# Shaping a nanobody against a Burkholderiaceae lysozyme

The target is a lysozyme from Burkholderiaceae: MIISLSEIETRFNRDIWLPLYQFEYDALVSVAFNCGAFRGSNALIAQINSGEHGKMFDFLLSYRIGNNAKLKRRRFQEARLFETGIYDATH

The starting nanobody, numbered sequentially along its chain: QVQLQESGGGLVQAGGSLRLSCAASGIIDNVEFMAWYRQTPGKQRERIAIIYGDGPISYVDSVKGRFTISRDDAKNTMYLQMNSLIPEDTAVYYCNLLLERDDDLQQFWGRGTQVTVSS

Here is the predicted structure of the unmutated complex.
């Protein structure tokens, strides 16, 4: 199932009630967009709303990766962005 | 293969200091991060400090200003300097390593060292 960025952002703006820095928000949008399913964001939103920010890195690192090495790499980059605010600067 | 061994734990009075060490053996190329976790009985492990392979360091709020993570690449050893300890710091402390091998990210854990802070 394919979901647009607009749909993801609408869902996040409606359902996430804890404040996020822009880089934290961007990391979560990247994860949700990669996962593609609207319902697949329920666990992500619940984890954010739990208020346990310190557990987000480990949650994201393993989120919906199965045995896919490329997804493991992507989740690490997203988790690192969430944690540090460092965007990948490939240029 | 990669093995991690923590040391430096023990009993210390509140306000005291400890330095934990994590020695890595085996081939440890392509390190993405090294981190310290802690766990109290009945709770999930909490990552408290991380140093990324390219240098950035992050701490959870409860240890900022009191704990310092560092590494000595020549000895393949990571450290956690813990100052101004309080009873709430009592936990088993684990070191954790993430590295890339064969285009796959691989995580390794130590077996833990007990830190006990008495009031």
């Amino acid at each position: 199932m394919i979901i647009s960025l607009s749909e993801i952002e609408t869902r996040f703006n409606r359902d996430i009630w804890l404040p996020l820095y822009q880089f934290e928000y961007d990391a979560l949008v990247s994860v949700a967009f990669n996962c593609g399913a609207f319902r697949g964001s329920n666990a992500l939103i619940a984890q954010i709303n739990s208020g346990e920010h310190g557990k987000m890195f480990d949650f994201l690192l393993s989120y919906r990766i199965g045995n896919n090495a490329k997804l493991k790499r992507r989740r690490f980059q997203e988790a690192r962005l969430f944690e540090t605010g460092i965007y990948d600067a490939t240029h | 293969q990669v093995q991690l061994q923590e040391s430096g734990g023990g009993l210390v009075q509140a306000g005291g200091s400890l330095r934990l060490s994590c020695a890595a053996s085996g081939i440890i190329d392509n390190v993405e991060f090294m981190a310290w976790y802690r766990q109290t009985p009945g709770k999930q492990r909490e990552r408290i400090a991380i140093i990324y392979g390219d240098g950035p360091i992050s701490y959870v709020d409860s240890v900022k200003g009191r704990f310092t993570i560092s590494r000595d690449d020549a000895k393949n050893t990571m450290y956690l300097q813990m100052n101004s300890l309080i009873p709430e710091d009592t936990a088993v402390y684990y070191c954790n390593l993430l590295l890339e091998r064969d285009d796959d990210l691989q995580q390794f854990w130590g077996r833990g060292t007990q830190v006990t802070v008495s009031s």

Every structure and binding outcome here is a computer prediction, and none has been measured.

## The target's F57, F76 and R80

We begin with F33→W and L98→F. The nanobody's F33, in CDR1, rests against the target's F57 and F76, and L98, in CDR3, also meets F76. In silico, the variant underperforms the starting design by a wide margin, and the model cannot place it reliably. Enlarging two neighbors of the same target ring may crowd it, though either mutation could be responsible.

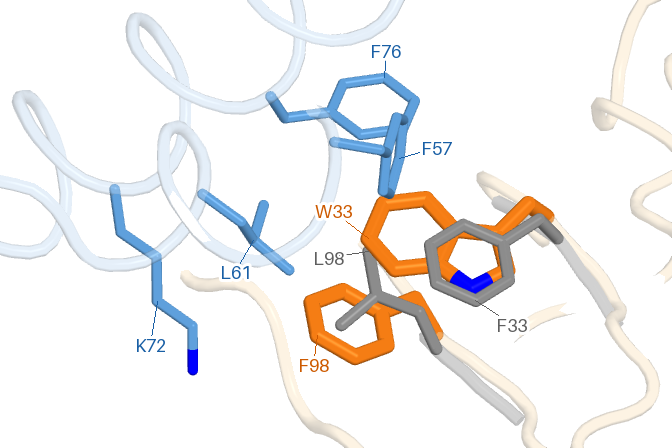
F33→W and L98→F near the target's F57, L61, K72 and F76, with old side chains in gray, new ones in orange and target residues in blue. These views use one predicted model apiece and draw its polar contacts as dashes; some don't hold up in repeat predictions, and the text doesn't count them.

Next come D54→E and S58→P, both in CDR2. D54 forms a salt bridge with the target's R80, while S58 hydrogen-bonds to its E83. This variant also underperforms badly in silico, with no dependable binding geometry. Proline has no hydroxyl to offer and constrains the backbone, while glutamate carries the charge farther out; either could disturb the loop's fit.

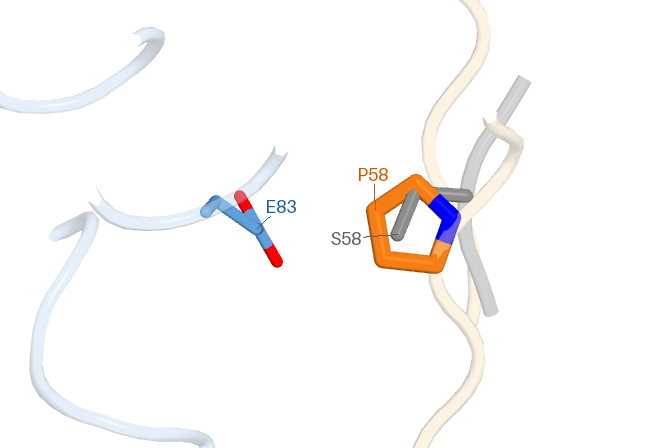
S58→P beside the target's E83.

The third trial combines D54→N, at the bridge to R80, with D103→E, at a CDR3 residue that only grazes the target's A69. It underperforms in silico, and its placement is uncertain. Asparagine keeps aspartate's shape without its charge, so a lost attraction to R80 is a plausible cause.

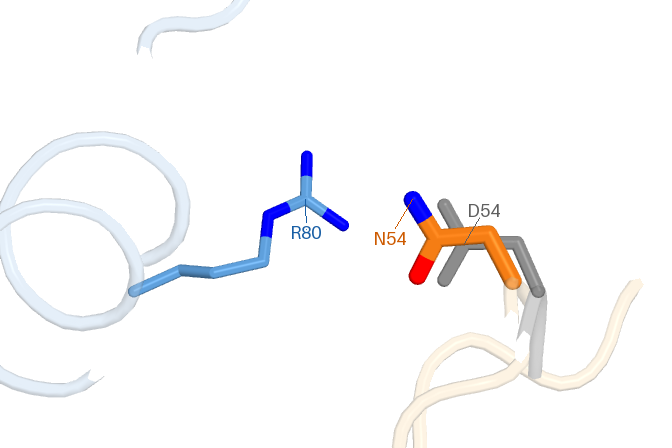
D54→N beside the target's R80.

Now we take E32→W and S58→N. In CDR1, E32 pairs with the target's R73 and lies against F76; S58 holds its hydrogen bond to E83. The variant outperforms the starting design in silico and becomes the parent sequence, our running best. W32 gives up the salt bridge but lies against both R73 and F76, and N58 keeps the bond to E83. The nanobody's Y52 now also bonds to E83 and its D103 backbone to R73, while its L105 leaves F76. A broad ring may suit this surface, but the two mutations share the credit.

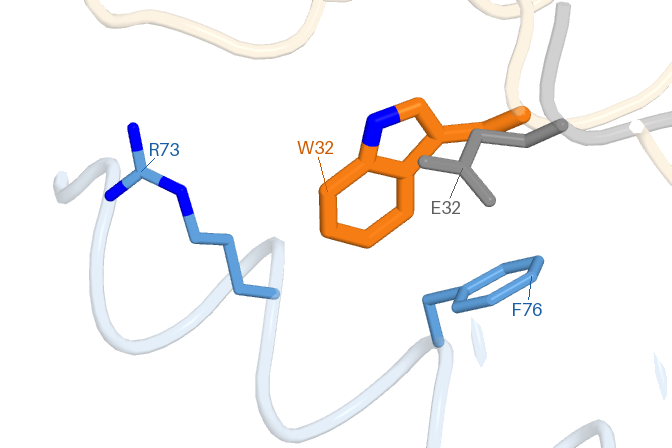
E32→W with the target's R73 and F76.

## Where CDR1 and CDR2 meet the helices

Consider W32→V with Y52→L. W32 covers the target's R73 and F76, while Y52, in CDR2, spans F57, F76, R80 and T84 and hydrogen-bonds to E83. The in silico result is severe underperformance, without a trustworthy model of the complex. Both replacements are hydrophobic, but they probably cannot cover the surface that the flat rings do.

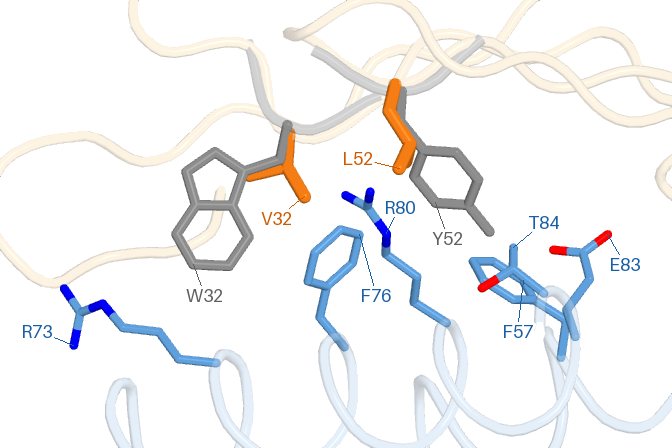
Y52→L and W32→V, overlaid on the parent's pose, with the target's F57, R73, F76, R80, E83 and T84.

D54→G and L98→A follow. D54 still bridges to the target's R80, and L98 now only brushes F76. The pair greatly underperforms the parent sequence in silico and has no convincing docked position. Glycine removes the charge and loosens the backbone, which seems a likelier cost than losing L98's faint contact.

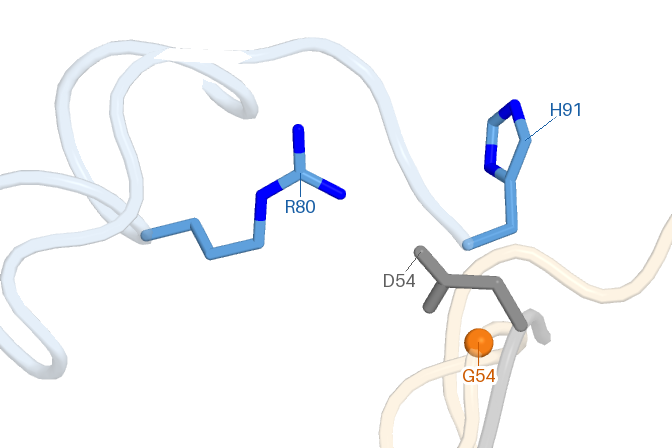
D54→G near the target's R80 and H91.

What about F33→A with Y52→G? F33 sits against the target's F57, L61 and F76, and Y52 shares F57 and F76 while reaching to R80, E83 and T84. In silico, this variant underperforms drastically, and its orientation is unresolved. Removing both rings presumably strips away the hydrophobic center of the interface.

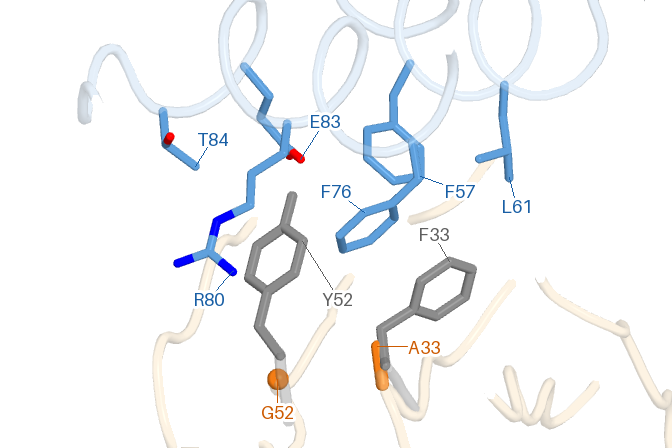
Y52→G and F33→A, overlaid on the parent's pose, with the target's F57, L61, F76, R80, E83 and T84.

The next trial makes W32→Y, at the contact with the target's R73 and F76, and Y52→F, at the ring whose hydroxyl can bond to E83. It outperforms the parent sequence in silico, and we carry both mutations forward. Y32 retains only F76. F52 keeps F57, F76, R80 and T84 but loses the hydrogen bond, while the nanobody's N58 adds one to the backbone of E83. This suggests that the ring at 52 matters more than its hydroxyl, although we cannot assign the gain to either mutation.

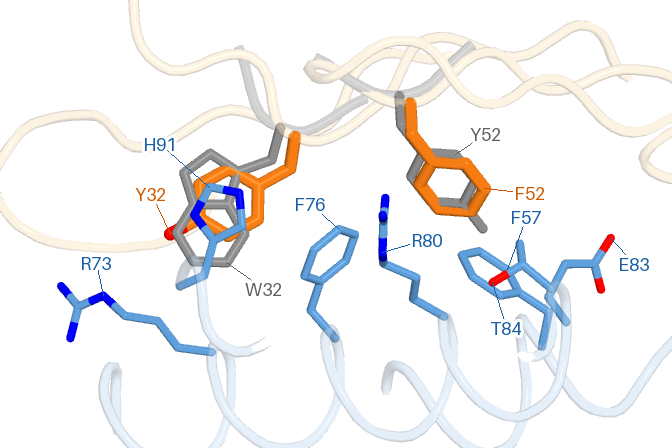
Y52→F and W32→Y among the target's F57, R73, F76, R80, E83, T84 and H91.

We turn to Y32→K and P56→S. Y32 leans on the target's F76, and P56, in CDR2, on I86, a target loop residue. The variant underperforms in silico. K32 still reaches F76, but S56 hardly meets I86, and new contacts from the nanobody's L98 to F76 and D104 to A69 do not compensate. Serine offers little hydrophobic surface, and lysine may be unwelcome near the target's positive R73.

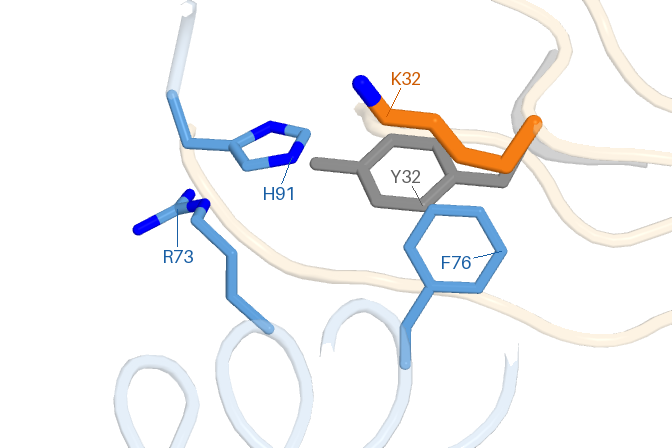
Y32→K near the target's R73, F76 and H91.

Then we try Y32→F, at the F76 contact, with D54→Y. D54 bridges to the target's R80 but also lies near its like-charged D88. Here the in silico underperformance is large. F32 meets the target's F76 and H91, whereas Y54 finds no lasting partner. The nanobody's P56 gains T84 and its L98 gains F76, but D103 loses both its backbone bond and a salt bridge that the parent sequence makes to R73. The lost ion pairs probably outweigh any relief from D88.

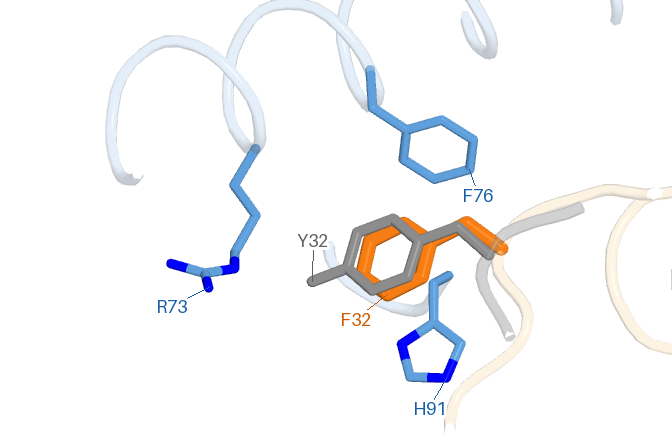
Y32→F near the target's R73, F76 and H91.

## The target's I86, K72 and R73

P56→E changes the residue against the target's I86, and L98→P changes one that skims L61 and F76. Together they underperform heavily in silico, leaving the complex poorly defined. A charge is a poor partner for isoleucine, and proline could distort the base of CDR3; either might explain the result.

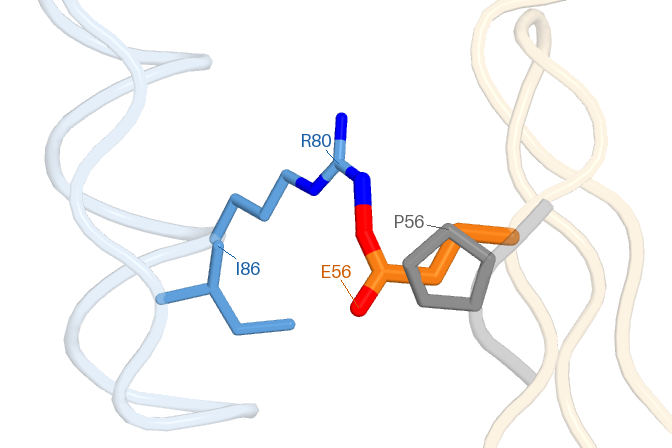
P56→E near the target's R80 and I86.

Next are F33→V and D104→G. F33 contacts the target's F57, L61 and F76, and D104, in CDR3, makes a salt bridge with K72. In silico, they underperform the parent sequence substantially. V33 reaches only F76, and G104 just brushes A69 and R73. The nanobody's L98 and L105 settle against F76, but D103 loses its bonds to R73. Hydrophobic coverage and charge pairing fall together, and both losses may count.

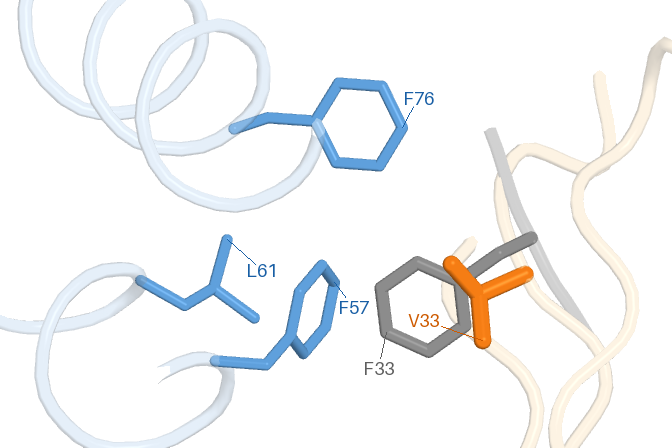
F33→V with the target's F57, L61 and F76.

Within CDR3 we now make D103→G and Q106→L. D103 holds the target's R73 through a backbone hydrogen bond and a salt bridge, while Q106 has no persistent contact. The variant roughly matches the parent sequence in silico and is not adopted. G103 preserves the backbone bond, and L106 stays unengaged, so this particular salt bridge appears dispensable.

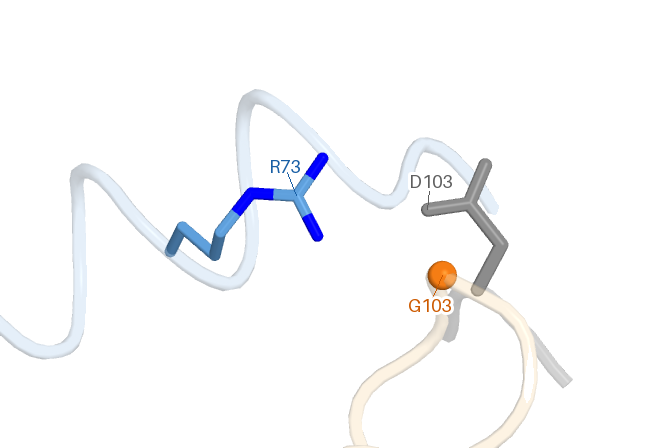
D103→G beside the target's R73.

The following trial pairs Y32→W, at the target's F76, with F52→T, at the ring spanning F57, F76, R80 and T84. It underperforms sharply in silico and cannot be positioned with confidence. Since an earlier parent sequence accommodates tryptophan at 32, suspicion falls on the small, polar threonine at 52.

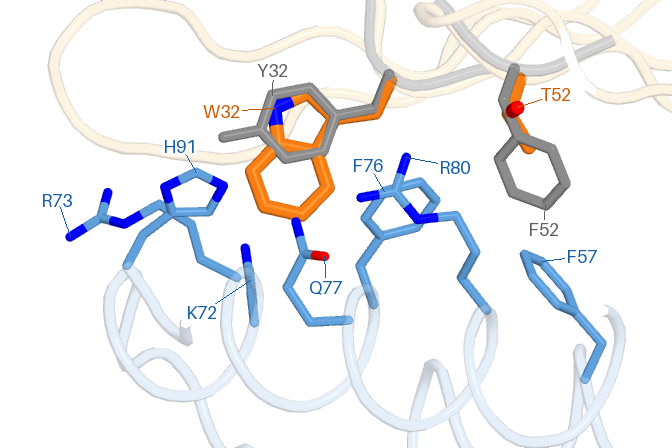
F52→T and Y32→W among the target's F57, K72, R73, F76, Q77, R80 and H91.

Now come D54→E and D104→Q, at the aspartates that pair with the target's R80 and K72, respectively. The variant underperforms by a long way in silico. E54 still bridges to R80, but neutral Q104 makes no stable contact. Losing K72 is the visible cost, though glutamate also features in an earlier large drop and may fit less well than its salt bridge suggests.

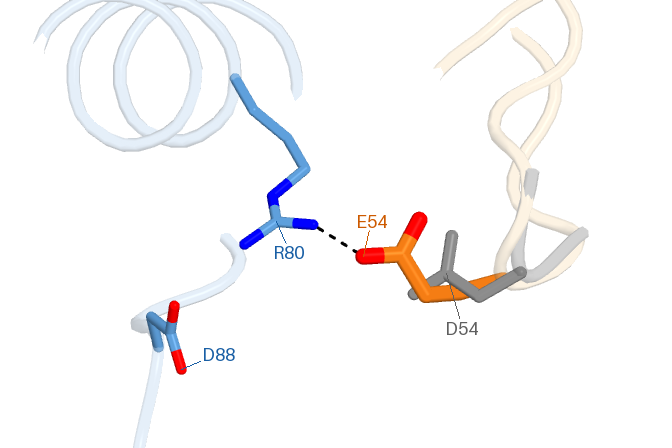
D54→E with the target's R80 and D88.

## The rim at I86 and L61

We continue with P56→V and Q107→R. P56 rests on the target's I86, and Q107, in CDR3, makes only glancing contact with L61. This combination outperforms the parent sequence in silico and replaces it. V56 maintains the hydrophobic contact with I86, while R107 forms a new salt bridge with the target's D58. That ion pair is an appealing explanation, but valine may contribute too.

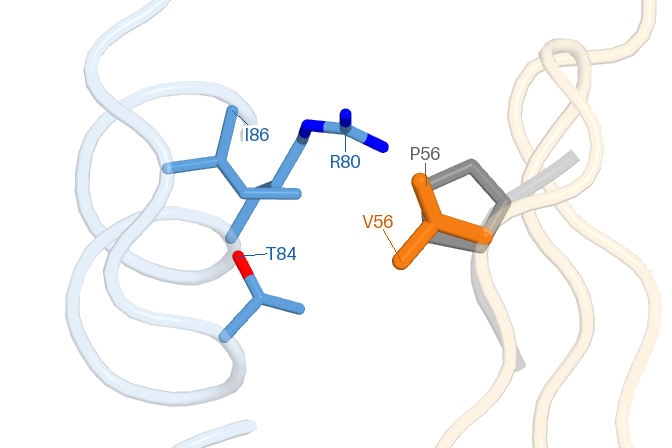
P56→V near the target's R80, T84 and I86.

Y32→F and F52→N come next. Y32 touches the target's F76, and F52 lies across F57, F76, R80 and T84. In silico, the variant underperforms steeply, with no reliable arrangement of the two proteins. Asparagine is probably too small and polar to replace the ring at 52, though a cost from removing Y32's hydroxyl remains possible.

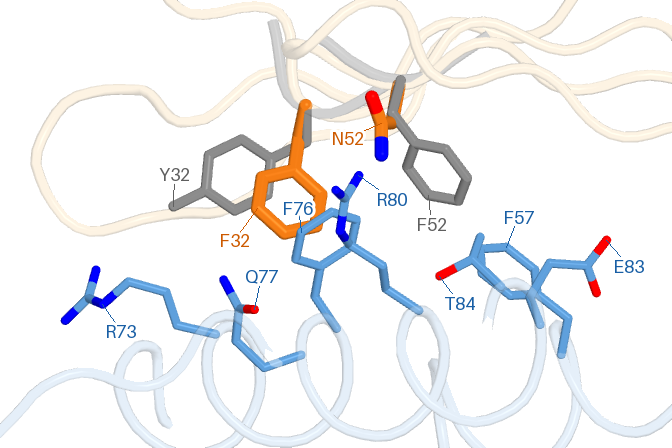
F52→N and Y32→F, overlaid on the parent's pose, with the target's F57, R73, F76, Q77, R80, E83 and T84.

Consider L98→F with D103→G. L98 lightly touches the target's L61 and F76, and D103 now only skims A69 and R73. The variant is about level with the parent sequence in silico, so the parent stays. F98 sits more fully against L61 and F76, and G103 bonds to R73 through its backbone; these contacts do not explain the lack of gain. Phenylalanine fits at 98 here, hinting that the first trial's trouble comes from W33 or from the two large rings together.

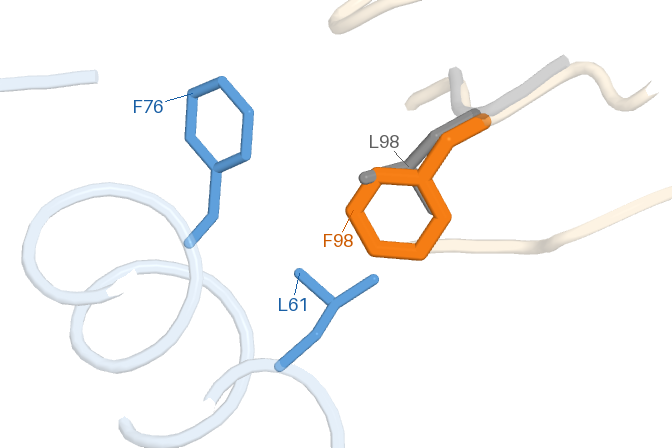
L98→F with the target's L61 and F76.

## What this target wants

The best design overall carries E32→Y, Y52→F, P56→V, S58→N and Q107→R relative to the start: QVQLQESGGGLVQAGGSLRLSCAASGIIDNVYFMAWYRQTPGKQRERIAIIFGDGVINYVDSVKGRFTISRDDAKNTMYLQMNSLIPEDTAVYYCNLLLERDDDLQRFWGRGTQVTVSS

It far outperforms the starting design in silico, and its predicted interface is moderately confident.

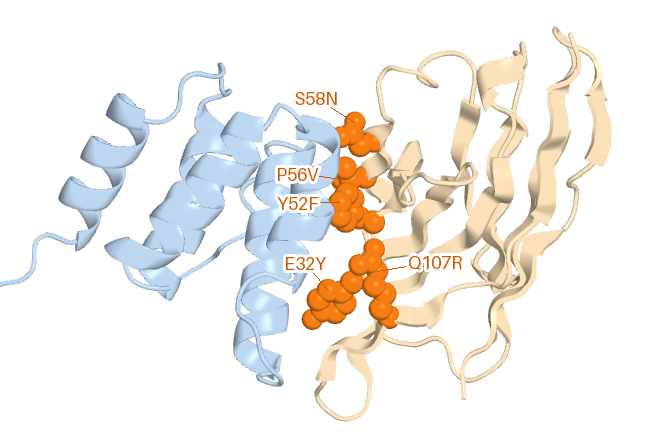
The final complex, with the target in pale blue, the nanobody in pale orange and side chains that differ from the start as orange spheres.

The predictions favor an aromatic center over the target's helical F57 and F76. That means phenylalanine at the nanobody's 33, phenylalanine or tyrosine at 52, and tyrosine or tryptophan at 32. The nanobody's I50 and framework R47 also cover F57, and a small hydrophobic residue at 56, valine or proline, suits the target's I86.

Around that center, they favor complementary charges and hydrogen bonds. The nanobody's D54, E100 and D104 pair with the target's R80, R73 and K72, respectively. Its R107 and Y37 engage the target's D58, and its R47 and N58 engage E83. Of these, Y37, R47 and E100 are never varied, so their importance rests on modelled contacts alone. Side chains at 103 and 106 appear to matter little.

The predictions argue against replacing F33, losing the ring at 52, changing D54, neutralizing D104, putting a polar residue at 56, or introducing proline at 58 or 98. Because every trial changes two residues, these are patterns across pairs, and no single mutation's effect is established.